# Fitting a nanobody to a Bacillus DUF6908 protein

How does a binder grip a surface where charged side chains, comfortable in water, lie among aromatic rings and aliphatic groups? That is the problem posed by this mostly β-strand site on a DUF6908 domain-containing protein from Bacillus. All structures and binding effects here are predicted by computer, and none is measured.

Target: MEFKQFRKILEQIIVKYSGMTLVEFMKTEEKTVKIEKEGFLTFTIEKCVDTLYIGYYREENGDLISDPIFVFQLKNNFWFPVRLEQYIQDTEIGNFDATSKYYYYPKRFKSVKNFASQCSREWKEYYLAR

Starting nanobody: EVQLVESGGGVVQPGGSLRLSCAASGFTFKNAPLYWYRQAAGIERELIASIRHTGSTAYVDSVKGRFTISRDNSENTMYLQMNSLRAEDTGLYYCAAREFTLSSGVDDNEKYWGQGTLVTVSS

Modelled complex:
């Protein structure tokens, strides 16, 4: 149900670059972390209320375009995957129904989880290596 | 140069509806994260809703299902549709924006603020 490897790596990145502990970060209503590395797009982590956005934006003709951005809803100390935003298309992975129950699309969830794991392994090398 | 101007506040009965508007100028509206805050008397401003450049939204629990934030990039205007209003929704409502660019360092971060529009929910 959760992207555990992705979450573990991203928590380490948050701690390294946000200037906050994880507890502080999770209590903050709004925070944006930008990480610049030569030769790469700016890596961003954005928290707005209970939603977390992680990945890269591209700028095209003055427009900011997600490519990729992984989107999670933070609830009950879980990172519920909800969407993958990409240049060509967005993929809805899951959401919450009117009774606040999480549902997801199994094939999309599996596909995006695999992609997220691959990205997080690369991000560990890029942003957590000494 | 940056201006945010709220409108649409007023007096309404419990259960009623209001639509707030925030007209913006002086920054690249289409790329900016936008926010509604509210402030009851004697309390600090609280964030109640946000909307990203992509249209993705977030709400605090006290307004989920009752309030809807939206944006119209062609009009440089943000909206807050408030339904099923309650007495505890009474307060000053502020729009806010954060300039978001990829061209500078890690730093952002101050919001631009409007002057507020008053919403009073009373019977």
């Amino acid at each position: 149900m959760e992207f555990k490897q992705f979450r573990k790596i991203l928590e380490q990145i948050i701690v390294k670059y946000s200037g906050m502990t994880l507890v502080e970060f999770m209590k903050t209503e709004e925070k944006t972390v930008k990480i610049e590395k030569e030769g790469f797009l700016t890596f961003t982590i954005e928290k707005c209320v209970d939603t977390l956005y992680i990945g890269y934006y591209r700028e095209e003709n003055g427009d900011l375009i997600s490519d990729p951005i992984f989107v999670f809803q933070l609830k009950n100390n879980f990172w519920f995957p909800v969407r993958l935003e990409q240049y060509i298309q967005d993929t809805e992975i899951g959401n919450f129904d009117a009774t606040s129950k999480y549902y997801y699309y199994p094939k999309r969830f599996k596909s995006v989880k695999n992609f997220a794991s691959q990205c997080s392994r690369e991000w560990k090398e890029y942003y957590l290596a000494r | 140069e940056v201006q945010l101007v709220e409108s649409g506040g007023g007096v309404v009965q419990p259960g009623g509806s209001l639509r707030l508007s925030c007209a913006a100028s002086g920054f690249t509206f289409k790329n900016a994260p936008l926010y509604w805050y509210r402030q009851a008397a004697g309390i600090e401003r609280e964030l109640i809703a946000s909307i990203r450049h992509t249209g993705s939204t977030a709400y605090v629990d006290s307004v989920k299902g009752r309030f809807t934030i939206s944006r119209d990039n062609s009009e440089n205007t943000m909206y807050l549709q408030m339904n099923s209003l309650r007495a505890e929704d009474t307060g000053l409502y502020y729009c806010a924006a954060r300039e978001f660019t990829l061209s500078s360092g890690v730093d952002d971060n101050e919001k631009y603020w409007g002057q507020g529009t008053l919403v009073t929910v009373s019977s």

Numbering runs sequentially along each chain, without an antibody scheme. Substitutions are always in the binder.

## 1. H53F/S103T

H53, in CDR2, rests against target Y57 and L64 and hydrogen-bonds to the latter's backbone, while S103, in CDR3, has no steady partner. What does H53F/S103T do?

The pair is predicted to be neutral, so the starting design stays. F53 exchanges the hydrogen bond for contact with target I65, perhaps an even trade. T103 only grazes the target.

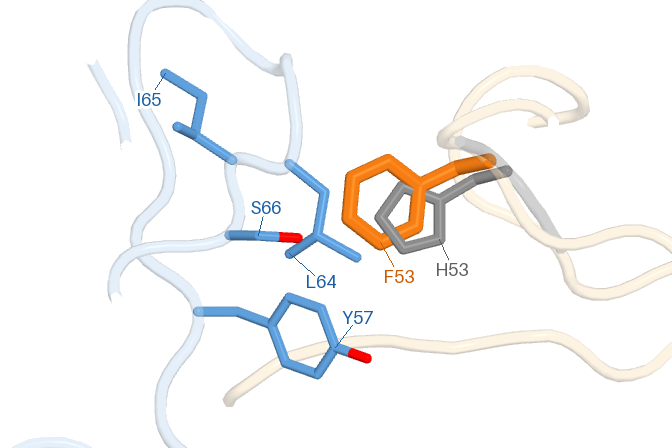
H53F near target Y57, L64 and I65, with the old side chain gray, the new one orange and target residues blue. These views use one predicted model apiece and draw its polar contacts as dashes; the text counts only contacts that most of the models share.

## 2. L102Y

L102, in CDR3, lies against target Y57 and L64. How does a tyrosine fare there?

It scores far below the start. No reliable pose emerges, so contacts cannot tell us why.

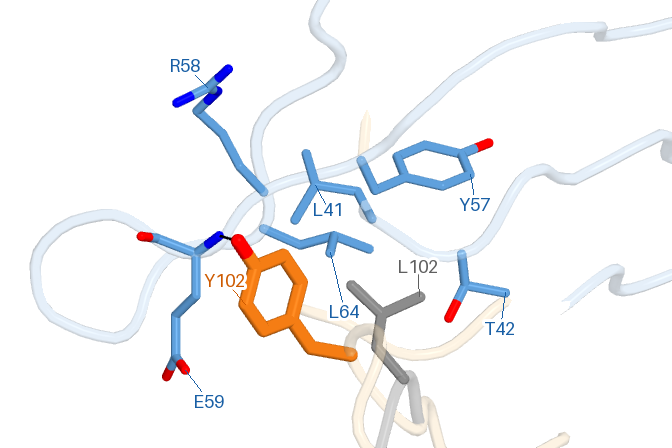
L102Y near target T42, Y57 and L64.

## 3. S56F/G105Y

S56, in CDR2, hydrogen-bonds to target Y53 and R83, and G105, in CDR3, skims target K34 and E36. What if both become aromatic?

Predicted binding hardly moves, and neither substitution is kept. F56 settles against target T51, Y53, V71, V82 and R83, possibly offsetting the lost hydrogen bonds. Y105 finds no lasting partner.

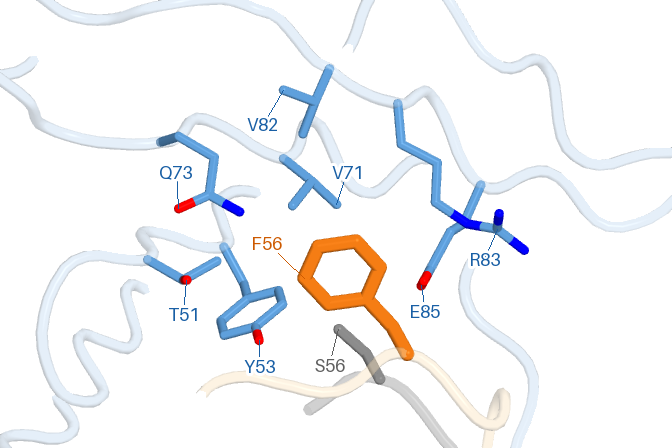
S56F near target T51, Y53, V71, V82 and R83.

## 4. S103T

Binder S103 has no consistent hold on the target. Does S103T matter alone?

This mutant scores level with the start and is set aside. T103 brushes target K34 and E36, apparently too lightly to count.

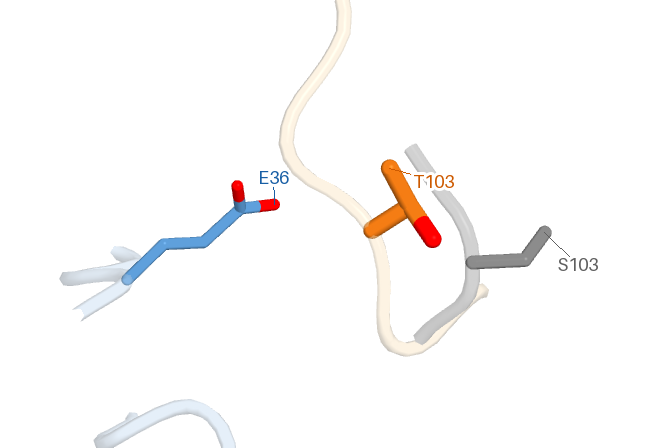
S103T near target E36.

## 5. S103T/S104A

Beside the unengaged S103, binder S104 just reaches target E36. What happens when S104A joins S103T?

The pair outperforms the start in silico and becomes the best design so far. A104 nestles against target K34 and E36, and its backbone hydrogen-bonds to the latter. Since S103T alone is neutral, alanine probably makes the difference, perhaps by seating the loop closer.

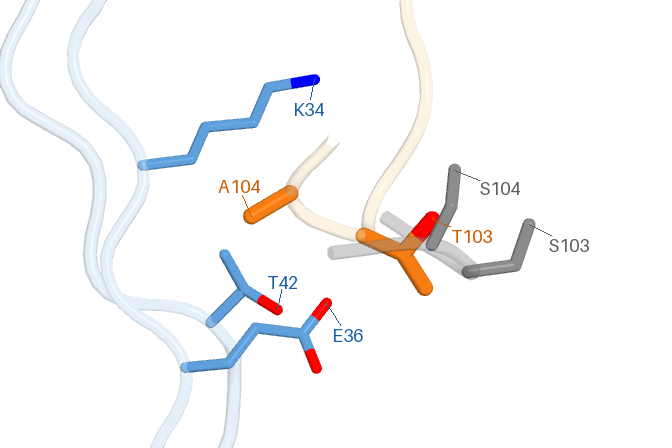
S103T/S104A near target K34, E36 and T42, with the old binder overlaid on the new pose.

## 6. N31I

N31, in CDR1, touches target L64 and hydrogen-bonds to the backbone of target G62 and L64. How does a nonpolar replacement compare?

N31I is expected to be a weaker binder and is dropped. Isoleucine contacts target D63 and L64, but its side chain cannot hydrogen-bond, which likely explains the cost.

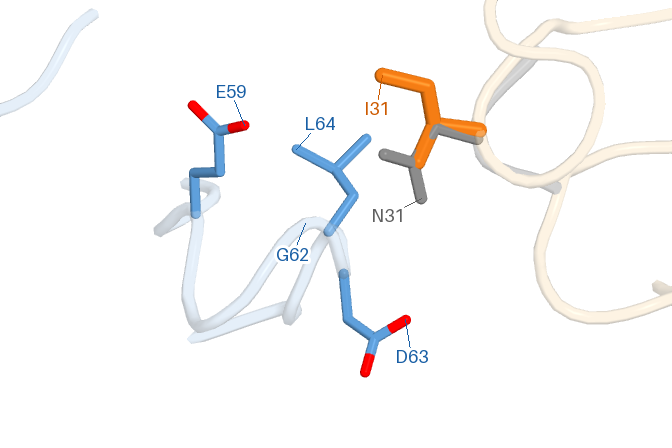
N31I near target G62, D63 and L64.

## 7. A58L/D108Q

A58, in CDR2, sits against target C48 and V49, while D108, in CDR3, forms a salt bridge with target K34. What comes of enlarging one and neutralizing the other?

The combination underperforms the best design so far in silico. L58 contacts target T51 instead, Q108 touches target K34 without pairing charges, and framework K64 loses its bridge to target D50. Either substitution could be responsible.

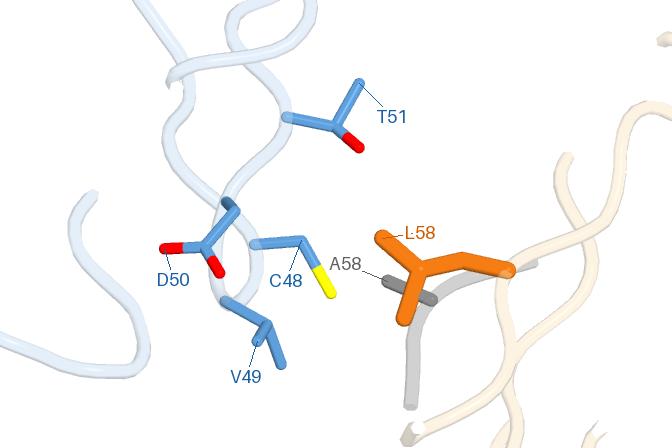
A58L near target C48, V49, D50 and T51.

## 8. L102Y

Binder L102 now contacts target Y57, R58, E59 and L64, with a backbone hydrogen bond to target T42. Does L102Y behave differently in this setting?

Again it is predicted to be strongly deleterious. Y102 keeps most of those contacts, but nearby T101 loses a hydrogen bond to target K34, and A104 its packing there. The larger ring may displace the loop.

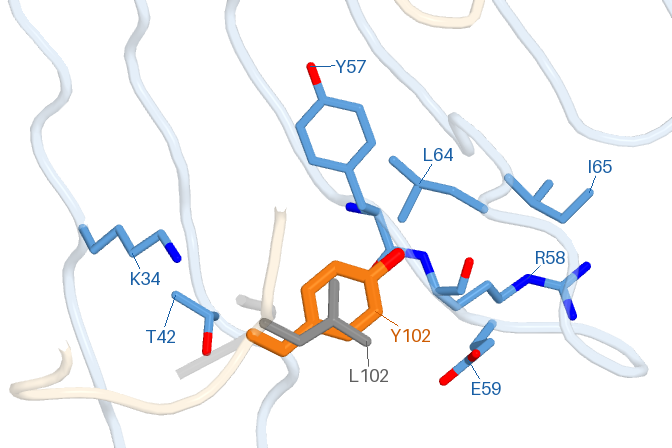
L102Y near target K34, T42, Y57, E59 and L64.

## 9. T103N/D108W

Binder T103 lightly touches target K34, E36 and T42, and binder D108 pairs with that same lysine. What should we expect from T103N/D108W?

It scores below the best design so far. W108 spreads over target T32, K34, T44 and Y57, and the N103 backbone bonds to target K34. However, the salt bridge disappears, as do hydrogen bonds from binder Y35 and T101. These losses may outweigh the added packing.

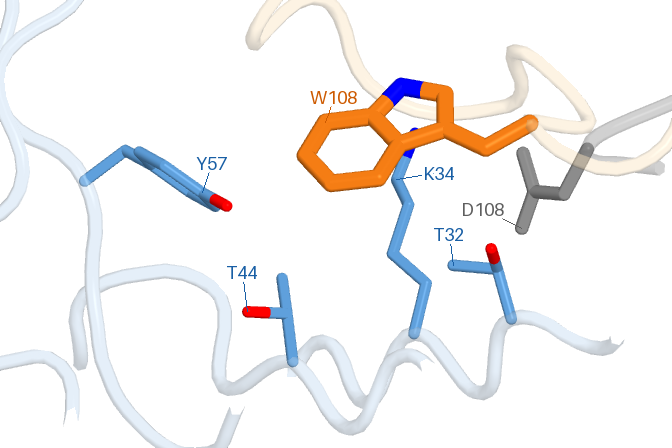
D108W near target T32, K34, T44 and Y57.

## 10. H53Q/T103Q

Binder H53 leans on target Y57 and L64, while T103 makes only glancing contact. How do two glutamines fare?

The pair is predicted to be deleterious and is not kept. The Q103 backbone bonds to target K34, but Q53 no longer reaches target Y57, and binder N31 loses its bond to target L64. Lost packing may contribute, though neither substitution is tested alone.

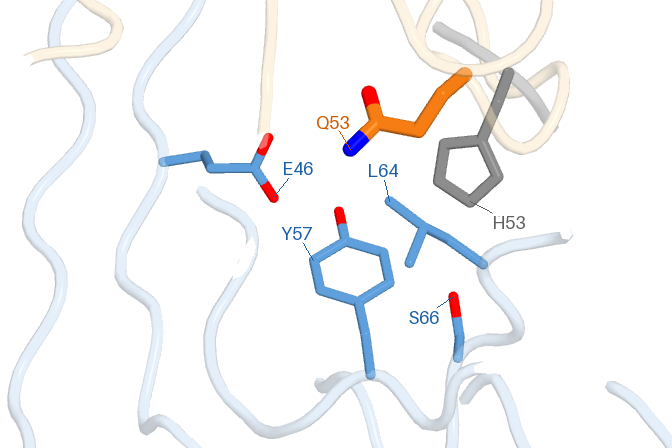
H53Q near target Y57 and L64.

## 11. N109D

N109, in CDR3, touches target T32 and hydrogen-bonds to its backbone. What does a negative charge do here?

N109D is expected to be a stronger binder and is carried forward. D109 leaves target T32 for a salt bridge with target K34, whose backbone now pairs with that of binder G105. Matching charges probably help, as may the rearranged loop.

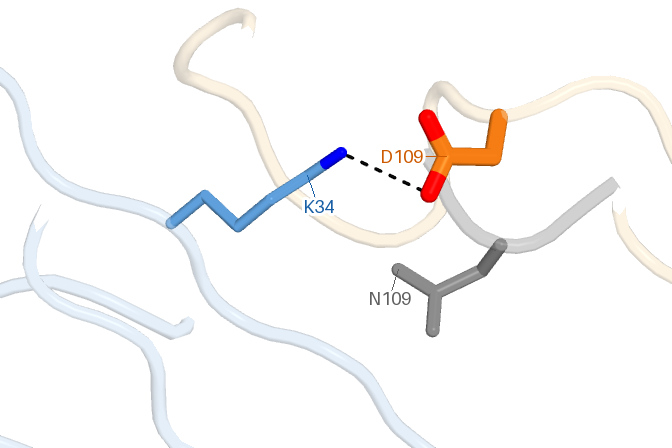
N109D near target K34, with the old binder overlaid on the new pose.

## 12. N31W

Binder N31 still bonds to the backbone of target G62 and L64. How does a much larger side chain compare?

N31W underperforms in silico, so asparagine stays. Tryptophan covers target E59, D63 and L64 and retains the bond to target G62, but not that to L64. As with isoleucine, extra contact seems a poor exchange for asparagine's bonding pattern.

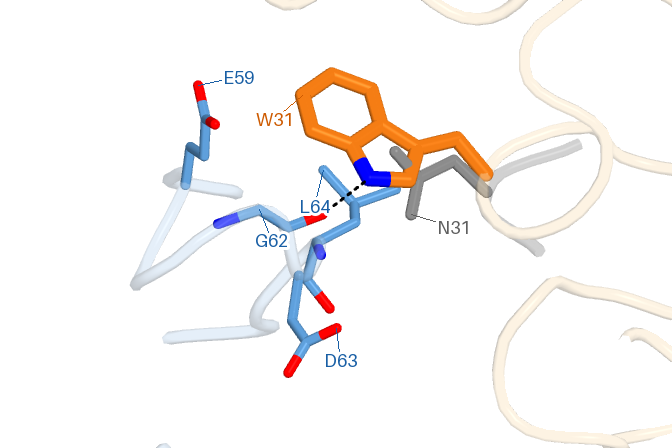
N31W near target E59, G62, D63 and L64.

## 13. H53F/D108N

Binder H53 contacts target Y57 and L64, bonding to the latter's backbone, while D108 now has no steady partner. What does H53F/D108N bring?

It is predicted to be beneficial, and both substitutions are kept. F53 gives up the hydrogen bond and reaches target I65, while N108 grazes target K34. With binder D109 serving that lysine, the charge at 108 may be dispensable. H53F appeared in a neutral mutant earlier, and neither substitution can claim the credit alone.

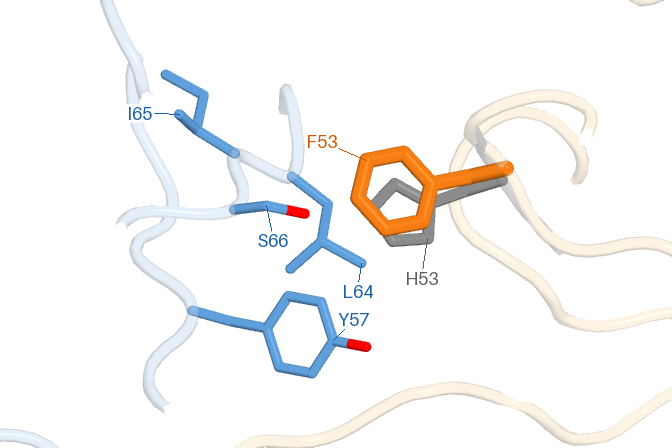
H53F near target Y57, L64 and I65.

## 14. T103S/V106W

In CDR3, T103 brushes target K34, and V106 rests on S18 in a target helix. What if the first shrinks and the second grows?

This mutant scores far below the best design so far. W106 leaves target S18, both new residues make only faint contact, and binder D107 loses its backbone pairing with target T32. Tryptophan's bulk may unseat the loop, although T103S could contribute.

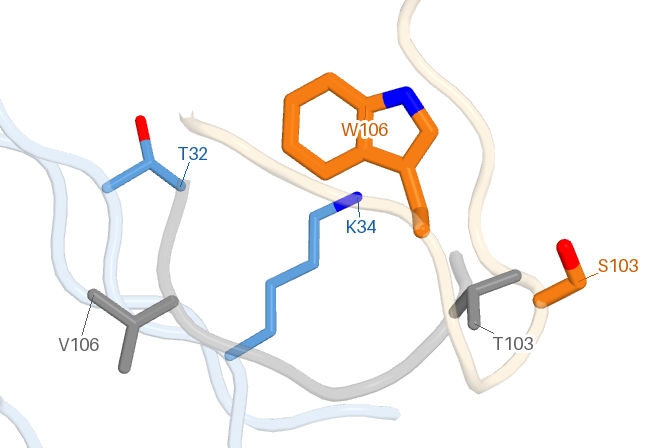
T103S/V106W near target T32 and K34, with the old binder overlaid on the new pose.

## 15. F53L

Binder F53 lies against target Y57, L64 and I65. Does it matter whether this side chain is aromatic?

F53L is predicted to be neutral, and phenylalanine stays. Leucine misses target I65 but keeps target Y57 and L64, suggesting that packing there does not require a ring.

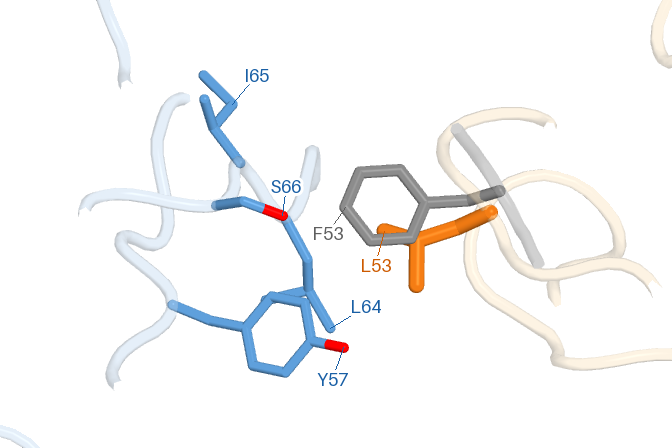
F53L near target Y57, L64 and I65.

## What the target asks of a binder

The best design overall is mutant 13, carrying H53F/S103T/S104A/D108N/N109D. It scores far above the start, with a confidently predicted interface.

Final sequence: EVQLVESGGGVVQPGGSLRLSCAASGFTFKNAPLYWYRQAAGIERELIASIRFTGSTAYVDSVKGRFTISRDNSENTMYLQMNSLRAEDTGLYYCAAREFTLTAGVDNDEKYWGQGTLVTVSS

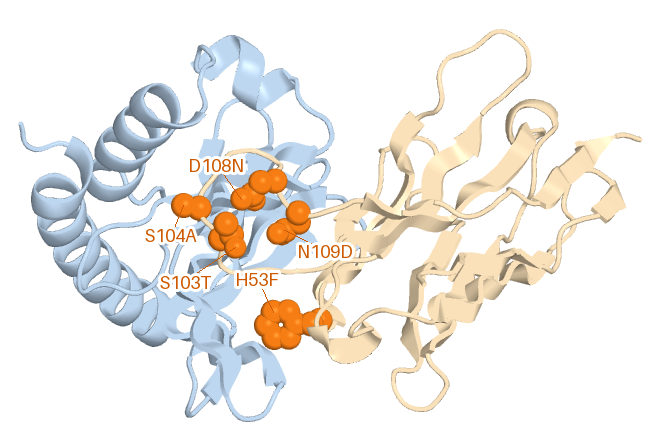
The final complex, with the target pale blue, the binder pale orange and side chains that differ from the start as orange spheres.

The predictions favor complementary charges: binder K30 meets target D63, K64 meets target D50, R52 meets target E46, and R98 and K111 meet target E30. Binder D107 and D109 answer target K31 and K34. Against target Y57 and L64, the predictions support nonpolar packing from binder F100 and from phenylalanine or leucine at 53.

They also favor hydrogen bonds to the target's backbone, supplied by asparagine at 31 and by a closely seated CDR3 with alanine at 104. Positions 56 and 105 together tolerate aromatic rings without predicted gain. The changes to avoid are large hydrophobic residues at 31 and tyrosine at 102. Glutamine at 53, leucine at 58 and tryptophan at 106 or 108 also look unfavorable, though each appears only alongside another substitution.